The target is a DUF6984 family protein from Neisseria.

Target sequence: MAHPRPLDEREQRLLAILTARIFPPYRHSNFRHCGLVLPLDDGGMGSLRFVCPDAAAEETGGILPVAEYQADDSDGIPVLATLYALSDGSLYEIGIWKADFQAVRDFPP

Starting binder, a nanobody numbered sequentially along its chain: QVQLVESGGGLVQAGGSLRLSCAASGSTHNIIVMGWYRQAPGKQRELVAAIFRSGSTKYADSVKGRFTLSRDNAKNTVYLQMNSLKPEDTAVYYCNVYALQDYWGQGTQVTVSS

All structures and binding effects described here are computed, and none has been measured.

## Serine 54 to leucine

Changing serine 54 to leucine in the binder's CDR2 leaves predicted affinity about the same. Serine has no stable contact, whereas leucine rests against the target's Phe23. The binder's Asn30 meanwhile leaves target Pro65, so gain and loss may cancel. The starting design remains the current lead.

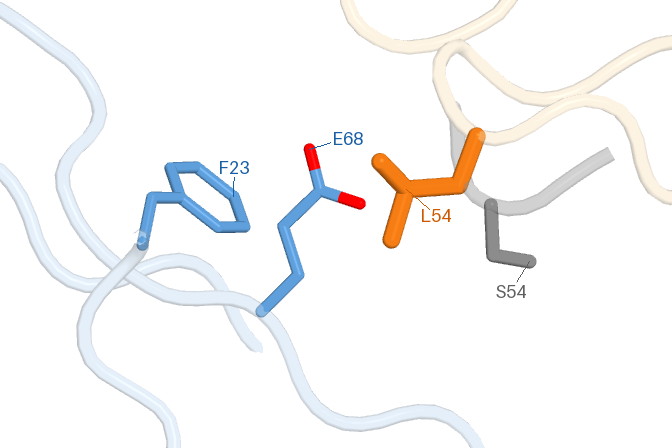
Serine 54 to leucine near target Phe23 and Glu68, with the old side chain in gray, the new in orange and target residues in blue. These views use one predicted model apiece and draw its polar contacts as dashes; the text counts only contacts that most of the models share.

## Aspartate 102 to tryptophan

With aspartate 102 changed to tryptophan in CDR3, predicted affinity falls sharply. Aspartate hydrogen-bonds to the target's Trp97 and lies against its Phe101. The mutant cannot be placed reliably on the target, so its contacts are unknown. Plausibly, the bulky indole does not fit where a short polar group does.

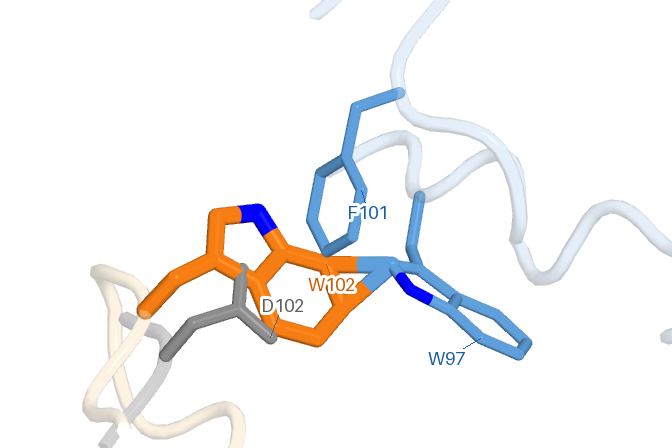
Aspartate 102 to tryptophan, with target Trp97 and Phe101.

## Leucine 100 to aspartate

Predicted affinity falls steeply when CDR3 leucine 100 becomes aspartate. Leucine presses against the target's Ile63 and Tyr84, and its backbone hydrogen-bonds to that tyrosine. Aspartate keeps no lasting contact, and the binder adopts a different pose. A charged group is probably a poor match for this hydrophobic patch.

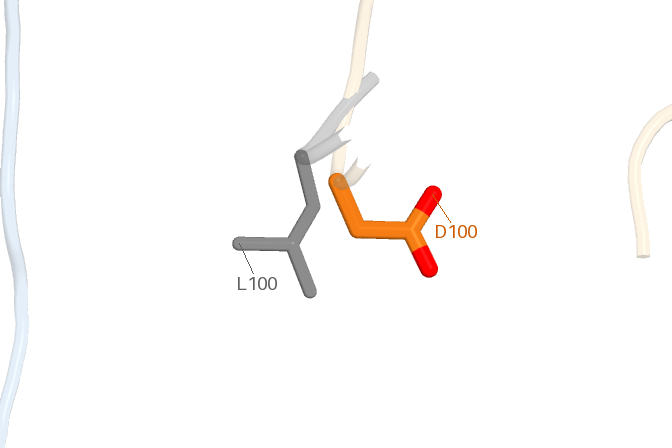
Leucine 100 to aspartate, with the old binder laid onto the new pose and no target residue close enough to draw.

## Aspartate 102 to asparagine

Substituting aspartate 102 to asparagine makes predicted affinity rise. Asparagine preserves the hydrogen bond to target Trp97 and the contact with Phe101, while the binder's Ile32 loses touch with target Tyr84. These contacts do not explain the gain, though a neutral amide may be easier to bury beside aromatic rings than a carboxylate. This mutant becomes the current lead.

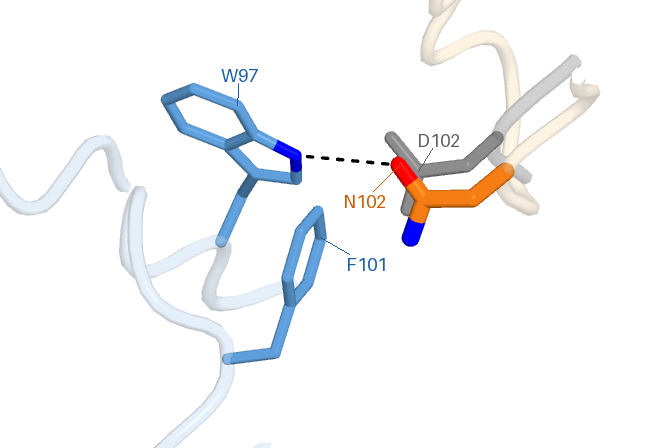
Aspartate 102 to asparagine, with target Trp97 and Phe101.

## Leucine 100 to glycine

The substitution leucine 100 to glycine lowers predicted affinity. Glycine only grazes the target's Tyr84, giving up leucine's packing on Ile63 and Tyr84 and its backbone hydrogen bond. The binder's Ile32 also leaves target Pro65. Together with the aspartate mutant, this suggests that the position needs hydrophobic bulk.

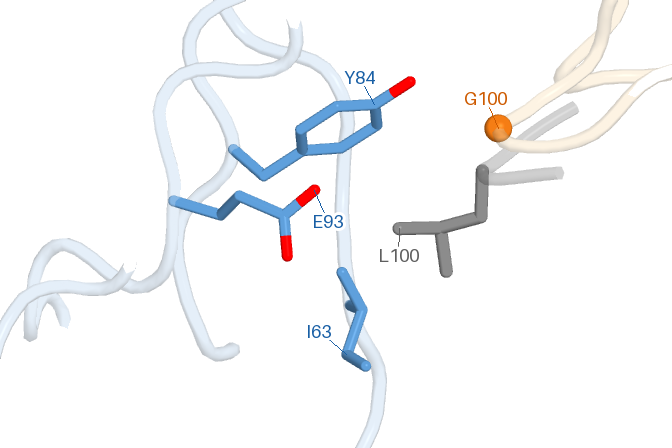
Leucine 100 to glycine, with target Ile63, Tyr84 and Glu93.

## Arginine 53 to proline

For arginine 53 to proline in CDR2, predicted affinity is essentially unchanged. Arginine lies against the target's Phe23 and Pro65; proline keeps only Pro65, and the pose shifts. Binder Ser54 now reaches Phe23 and hydrogen-bonds through its backbone to target Glu68, and binder Ala50 meets target Trp97. These gains may offset packing lost by the binder's Ile32 and Leu100. The current lead stays.

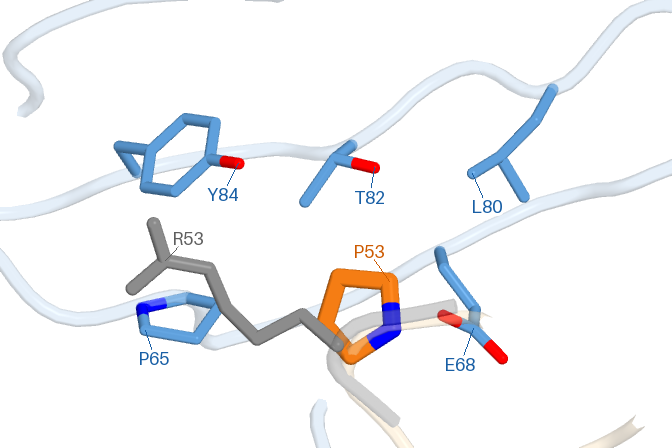
Arginine 53 to proline, with the old binder laid onto the new pose and target Pro65, Glu68, Leu80, Thr82 and Tyr84.

## Serine 54 to leucine, with Asn102

Serine 54 to leucine, now made in the binder carrying Asn102, again has little effect on predicted affinity. Serine makes no consistent contact, and leucine merely brushes the target's Glu68. The position seems too peripheral for hydrophobic bulk to help, and the substitution is not kept.

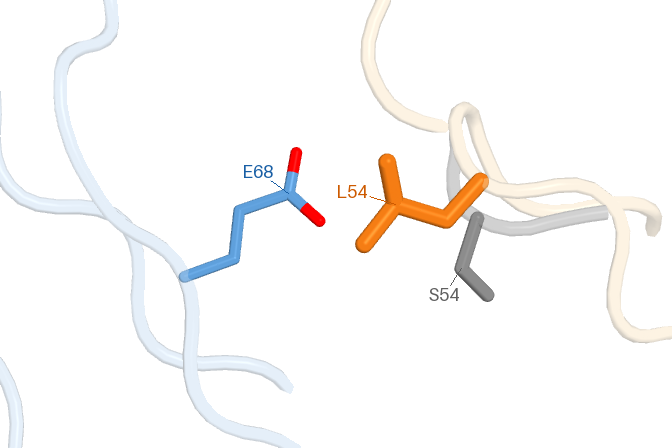
Serine 54 to leucine, with target Glu68.

## Isoleucine 32 to alanine

Predicted affinity rises with isoleucine 32 to alanine in CDR1. Isoleucine packs against the target's Pro65 and Leu80, whereas alanine only skims Glu68, Leu80, Thr82 and Tyr84. However, hydrogen bonds appear from binder His29 to the backbone of target Ile63, and from binder Ser56 to target Gln70. The smaller side chain may let the surrounding loops settle better. The current lead now carries Ala32 and Asn102.

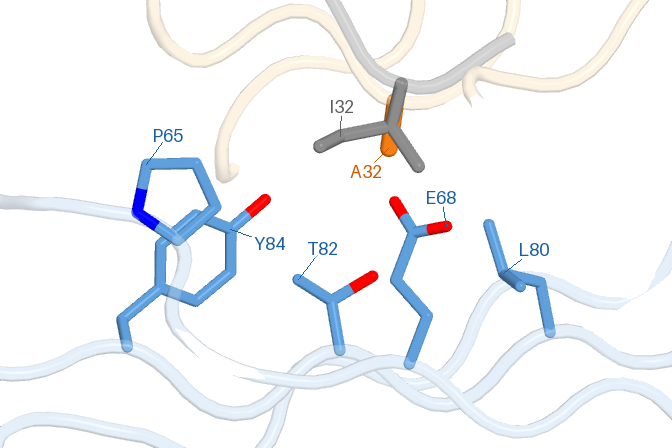
Isoleucine 32 to alanine, with target Pro65, Glu68, Leu80, Thr82 and Tyr84.

## Asparagine 96 to histidine

Changing CDR3 asparagine 96 to histidine hardly moves predicted affinity. Asparagine sits at the fringe of the target's Trp97 and Phe101, and histidine makes firmer contact with Trp97. That extra packing apparently adds little, and the current lead is retained.

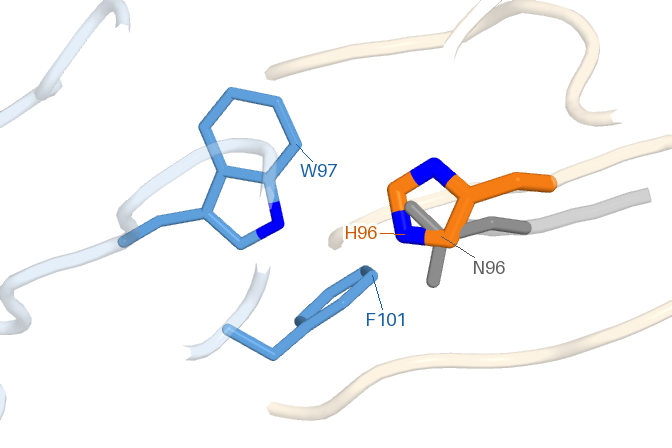
Asparagine 96 to histidine, with target Trp97 and Phe101.

## Alanine 99 to tryptophan

When CDR3 alanine 99 becomes tryptophan, predicted affinity falls. Tryptophan leans on the target's Tyr84, which alanine scarcely reaches. But binder His29 loses its hydrogen bond to the target's Ile63 backbone, and binder Arg53 leaves target Phe23. The large ring probably makes its contact at the expense of the other loops.

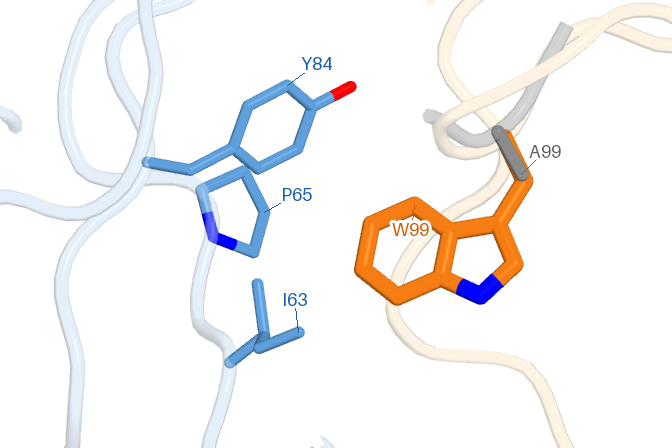
Alanine 99 to tryptophan, with target Ile63, Pro65 and Tyr84.

## Tyrosine 98 to aspartate

Tyrosine 98 to aspartate, also in CDR3, brings a large fall in predicted affinity. Tyrosine covers the target's Gly95 and Trp97, while aspartate reaches only Trp97. Hydrogen bonds from binder Ser56 to target Gln70 and from binder Asn102 to target Trp97 also disappear. Glycine leaves a strand's surface open to a flat ring, and a short carboxylate is likely a poor replacement.

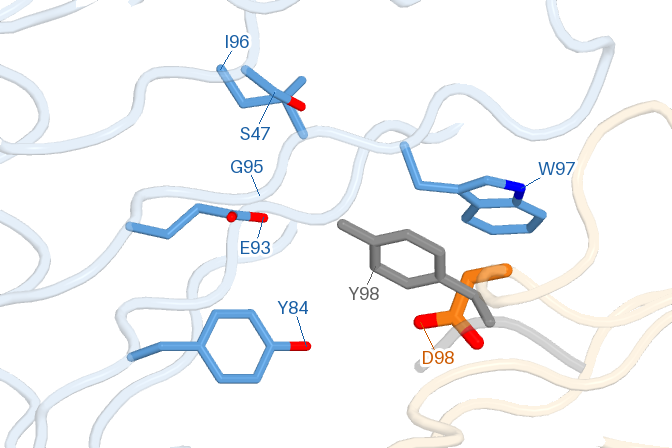
Tyrosine 98 to aspartate, with target Ser47, Tyr84, Glu93, Gly95, Ile96 and Trp97.

## Phenylalanine 52 to glutamine

Predicted affinity falls for phenylalanine 52 to glutamine in CDR2. Phenylalanine rests on the target's Gln70, Leu80 and Trp97. Glutamine keeps Gln70 and Leu80 but loses Trp97, and both it and binder Ser54 hydrogen-bond to target Glu68. The binder's His29 and Ser56 lose their hydrogen bonds to the target. The new polar contacts seemingly cannot make up for these losses and the missing ring.

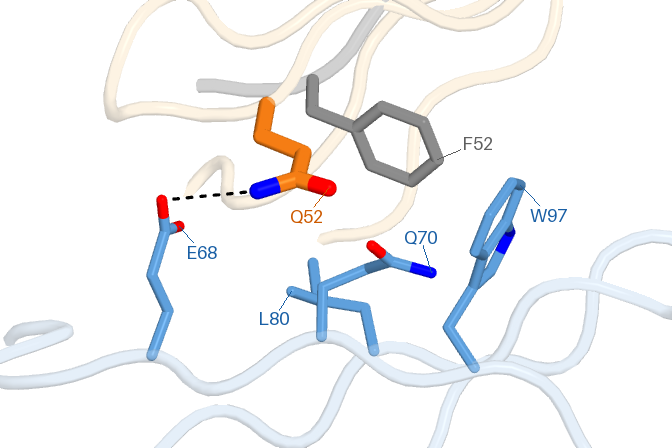
Phenylalanine 52 to glutamine, with target Glu68, Gln70, Leu80 and Trp97.

## Tyrosine 98 to glutamine

With tyrosine 98 changed to glutamine, predicted affinity falls, though less than with aspartate. Glutamine touches the target's Trp97 but not Gly95. The binder's Ser56 and Asn102 again lose their hydrogen bonds, although its Ala50 gains contact with Trp97. A neutral side chain may be less disruptive here while still lacking the ring's breadth.

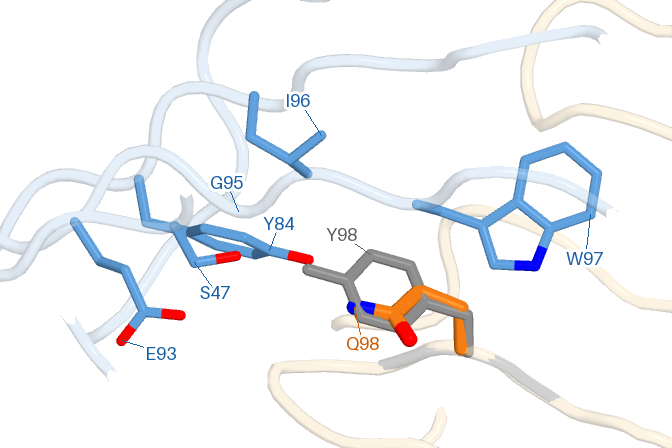
Tyrosine 98 to glutamine, with target Ser47, Tyr84, Glu93, Gly95, Ile96 and Trp97.

## Tyrosine 98 to alanine

Trimming tyrosine 98 to alanine lowers predicted affinity. Contact with target Trp97 persists, but Gly95 is uncovered and the same hydrogen bonds go. Binder Ala50 now touches Trp97 and binder Asn96 hydrogen-bonds to it, without restoring the loss. Every replacement tried gives up Gly95, which points to the ring's importance. The current lead keeps Tyr98.

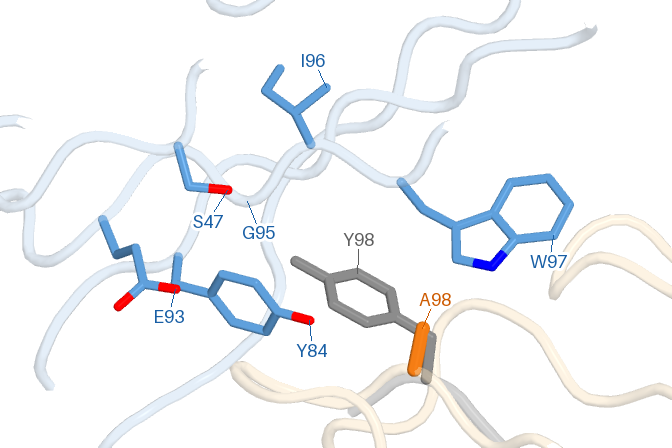
Tyrosine 98 to alanine, with target Ser47, Tyr84, Glu93, Gly95, Ile96 and Trp97.

## Asparagine 96 to methionine

Predicted affinity holds steady with asparagine 96 to methionine. Like histidine, methionine turns a glancing contact with the target's Trp97 into real packing. The binder's Val33, Phe52 and Tyr98 already engage that tryptophan, so further coverage may be worth little. Asn96 stays.

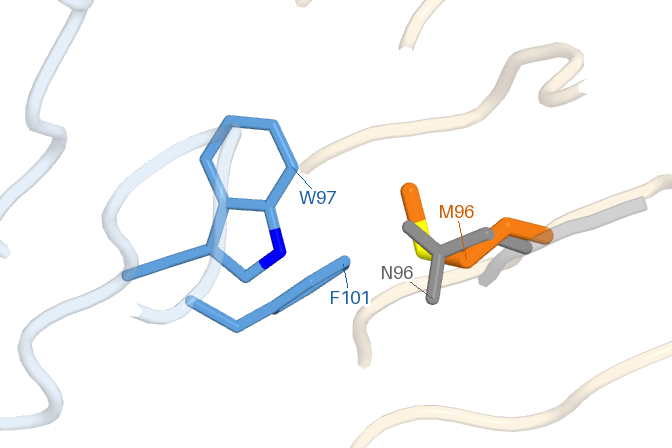
Asparagine 96 to methionine, with target Trp97 and Phe101.

## Asparagine 30 to phenylalanine

In CDR1, asparagine 30 to phenylalanine leaves predicted affinity roughly level. Asparagine lies against the target's Tyr84. Phenylalanine keeps that contact, extends to Ile63 and adds a backbone hydrogen bond to Tyr84. Binder His29, however, loses its bond to the Ile63 backbone, perhaps cancelling the gain. The substitution is not carried forward.

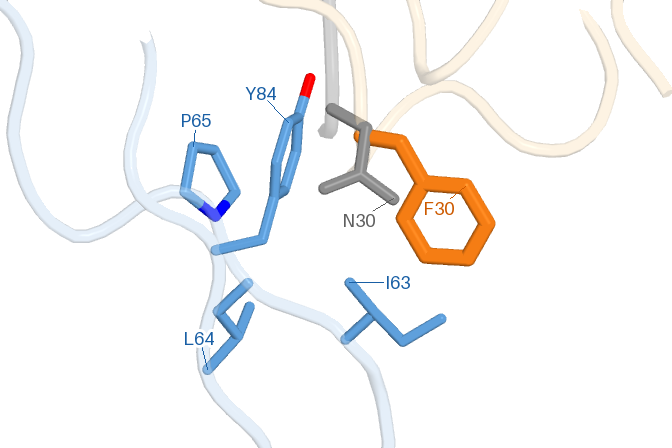
Asparagine 30 to phenylalanine, with target Ile63, Leu64, Pro65 and Tyr84.

## Serine 54 to lysine

Serine 54 to lysine makes no appreciable difference to predicted affinity. Serine just brushes the target's Glu68, and lysine, despite its opposite charge to glutamate, forms no persistent contact. Binder Ser56 loses its hydrogen bond to target Gln70, suggesting that this bond alone matters little. The current lead is unchanged.

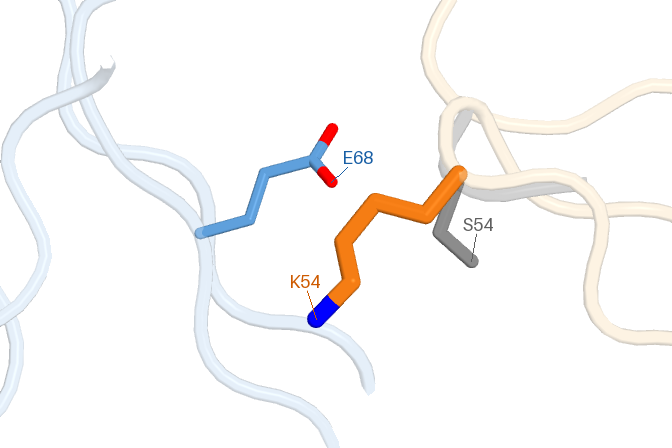
Serine 54 to lysine, with target Glu68.

## Asparagine 30 to serine

When asparagine 30 becomes serine, predicted affinity rises. In place of asparagine's packing on target Tyr84, serine hydrogen-bonds to that residue through its backbone and takes over from binder His29 in bonding to the target's Ile63 backbone. Phenylalanine cannot supply such a side-chain bond, which may explain the difference.

Elsewhere, binder Ala32 gains target Thr82 and binder Ala50 gains target Trp97. Binder Arg53 trades packing on target Glu68 for a backbone hydrogen bond, and binder Lys58 leaves target Pro78. This mutant becomes the current lead.

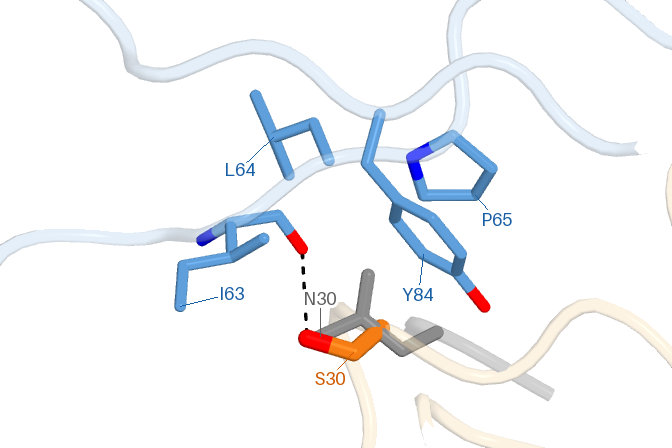
Asparagine 30 to serine, with target Ile63, Leu64, Pro65 and Tyr84.

## What the predictions favor

The best design combines aspartate 102 to asparagine, isoleucine 32 to alanine and asparagine 30 to serine. Its predicted affinity is far above that of the starting binder, and its interface is modelled with confidence.

Final sequence: QVQLVESGGGLVQAGGSLRLSCAASGSTHSIAVMGWYRQAPGKQRELVAAIFRSGSTKYADSVKGRFTLSRDNAKNTVYLQMNSLKPEDTAVYYCNVYALQNYWGQGTQVTVSS

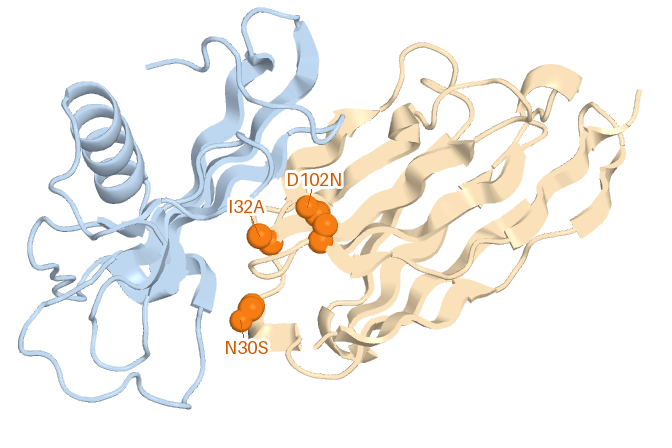
The whole final complex, with the target in pale blue, the binder in pale orange and side chains that differ from the start as orange spheres.

The predictions favor aromatic and hydrophobic side chains over the target's strands. The binder's Tyr98 covers target Gly95 and Trp97, its Phe52 spans Gln70, Leu80 and Trp97, and its Leu100 lies on Ile63 and Tyr84. Framework Tyr37 and Trp104, never varied here, flank target Phe101.

Around this core, the models prefer modest side chains on the binder: serine at 30 to bond with the target's Ile63 backbone, alanine at 32, and neutral asparagine at 102 beside target Phe101. Binder positions 53, 54 and 96 tolerate the substitutions tried, without benefit. The changes to avoid are tryptophan at 99 or 102, loss of the rings at 52 or 98, glycine at 100, and especially aspartate at 98 or 100.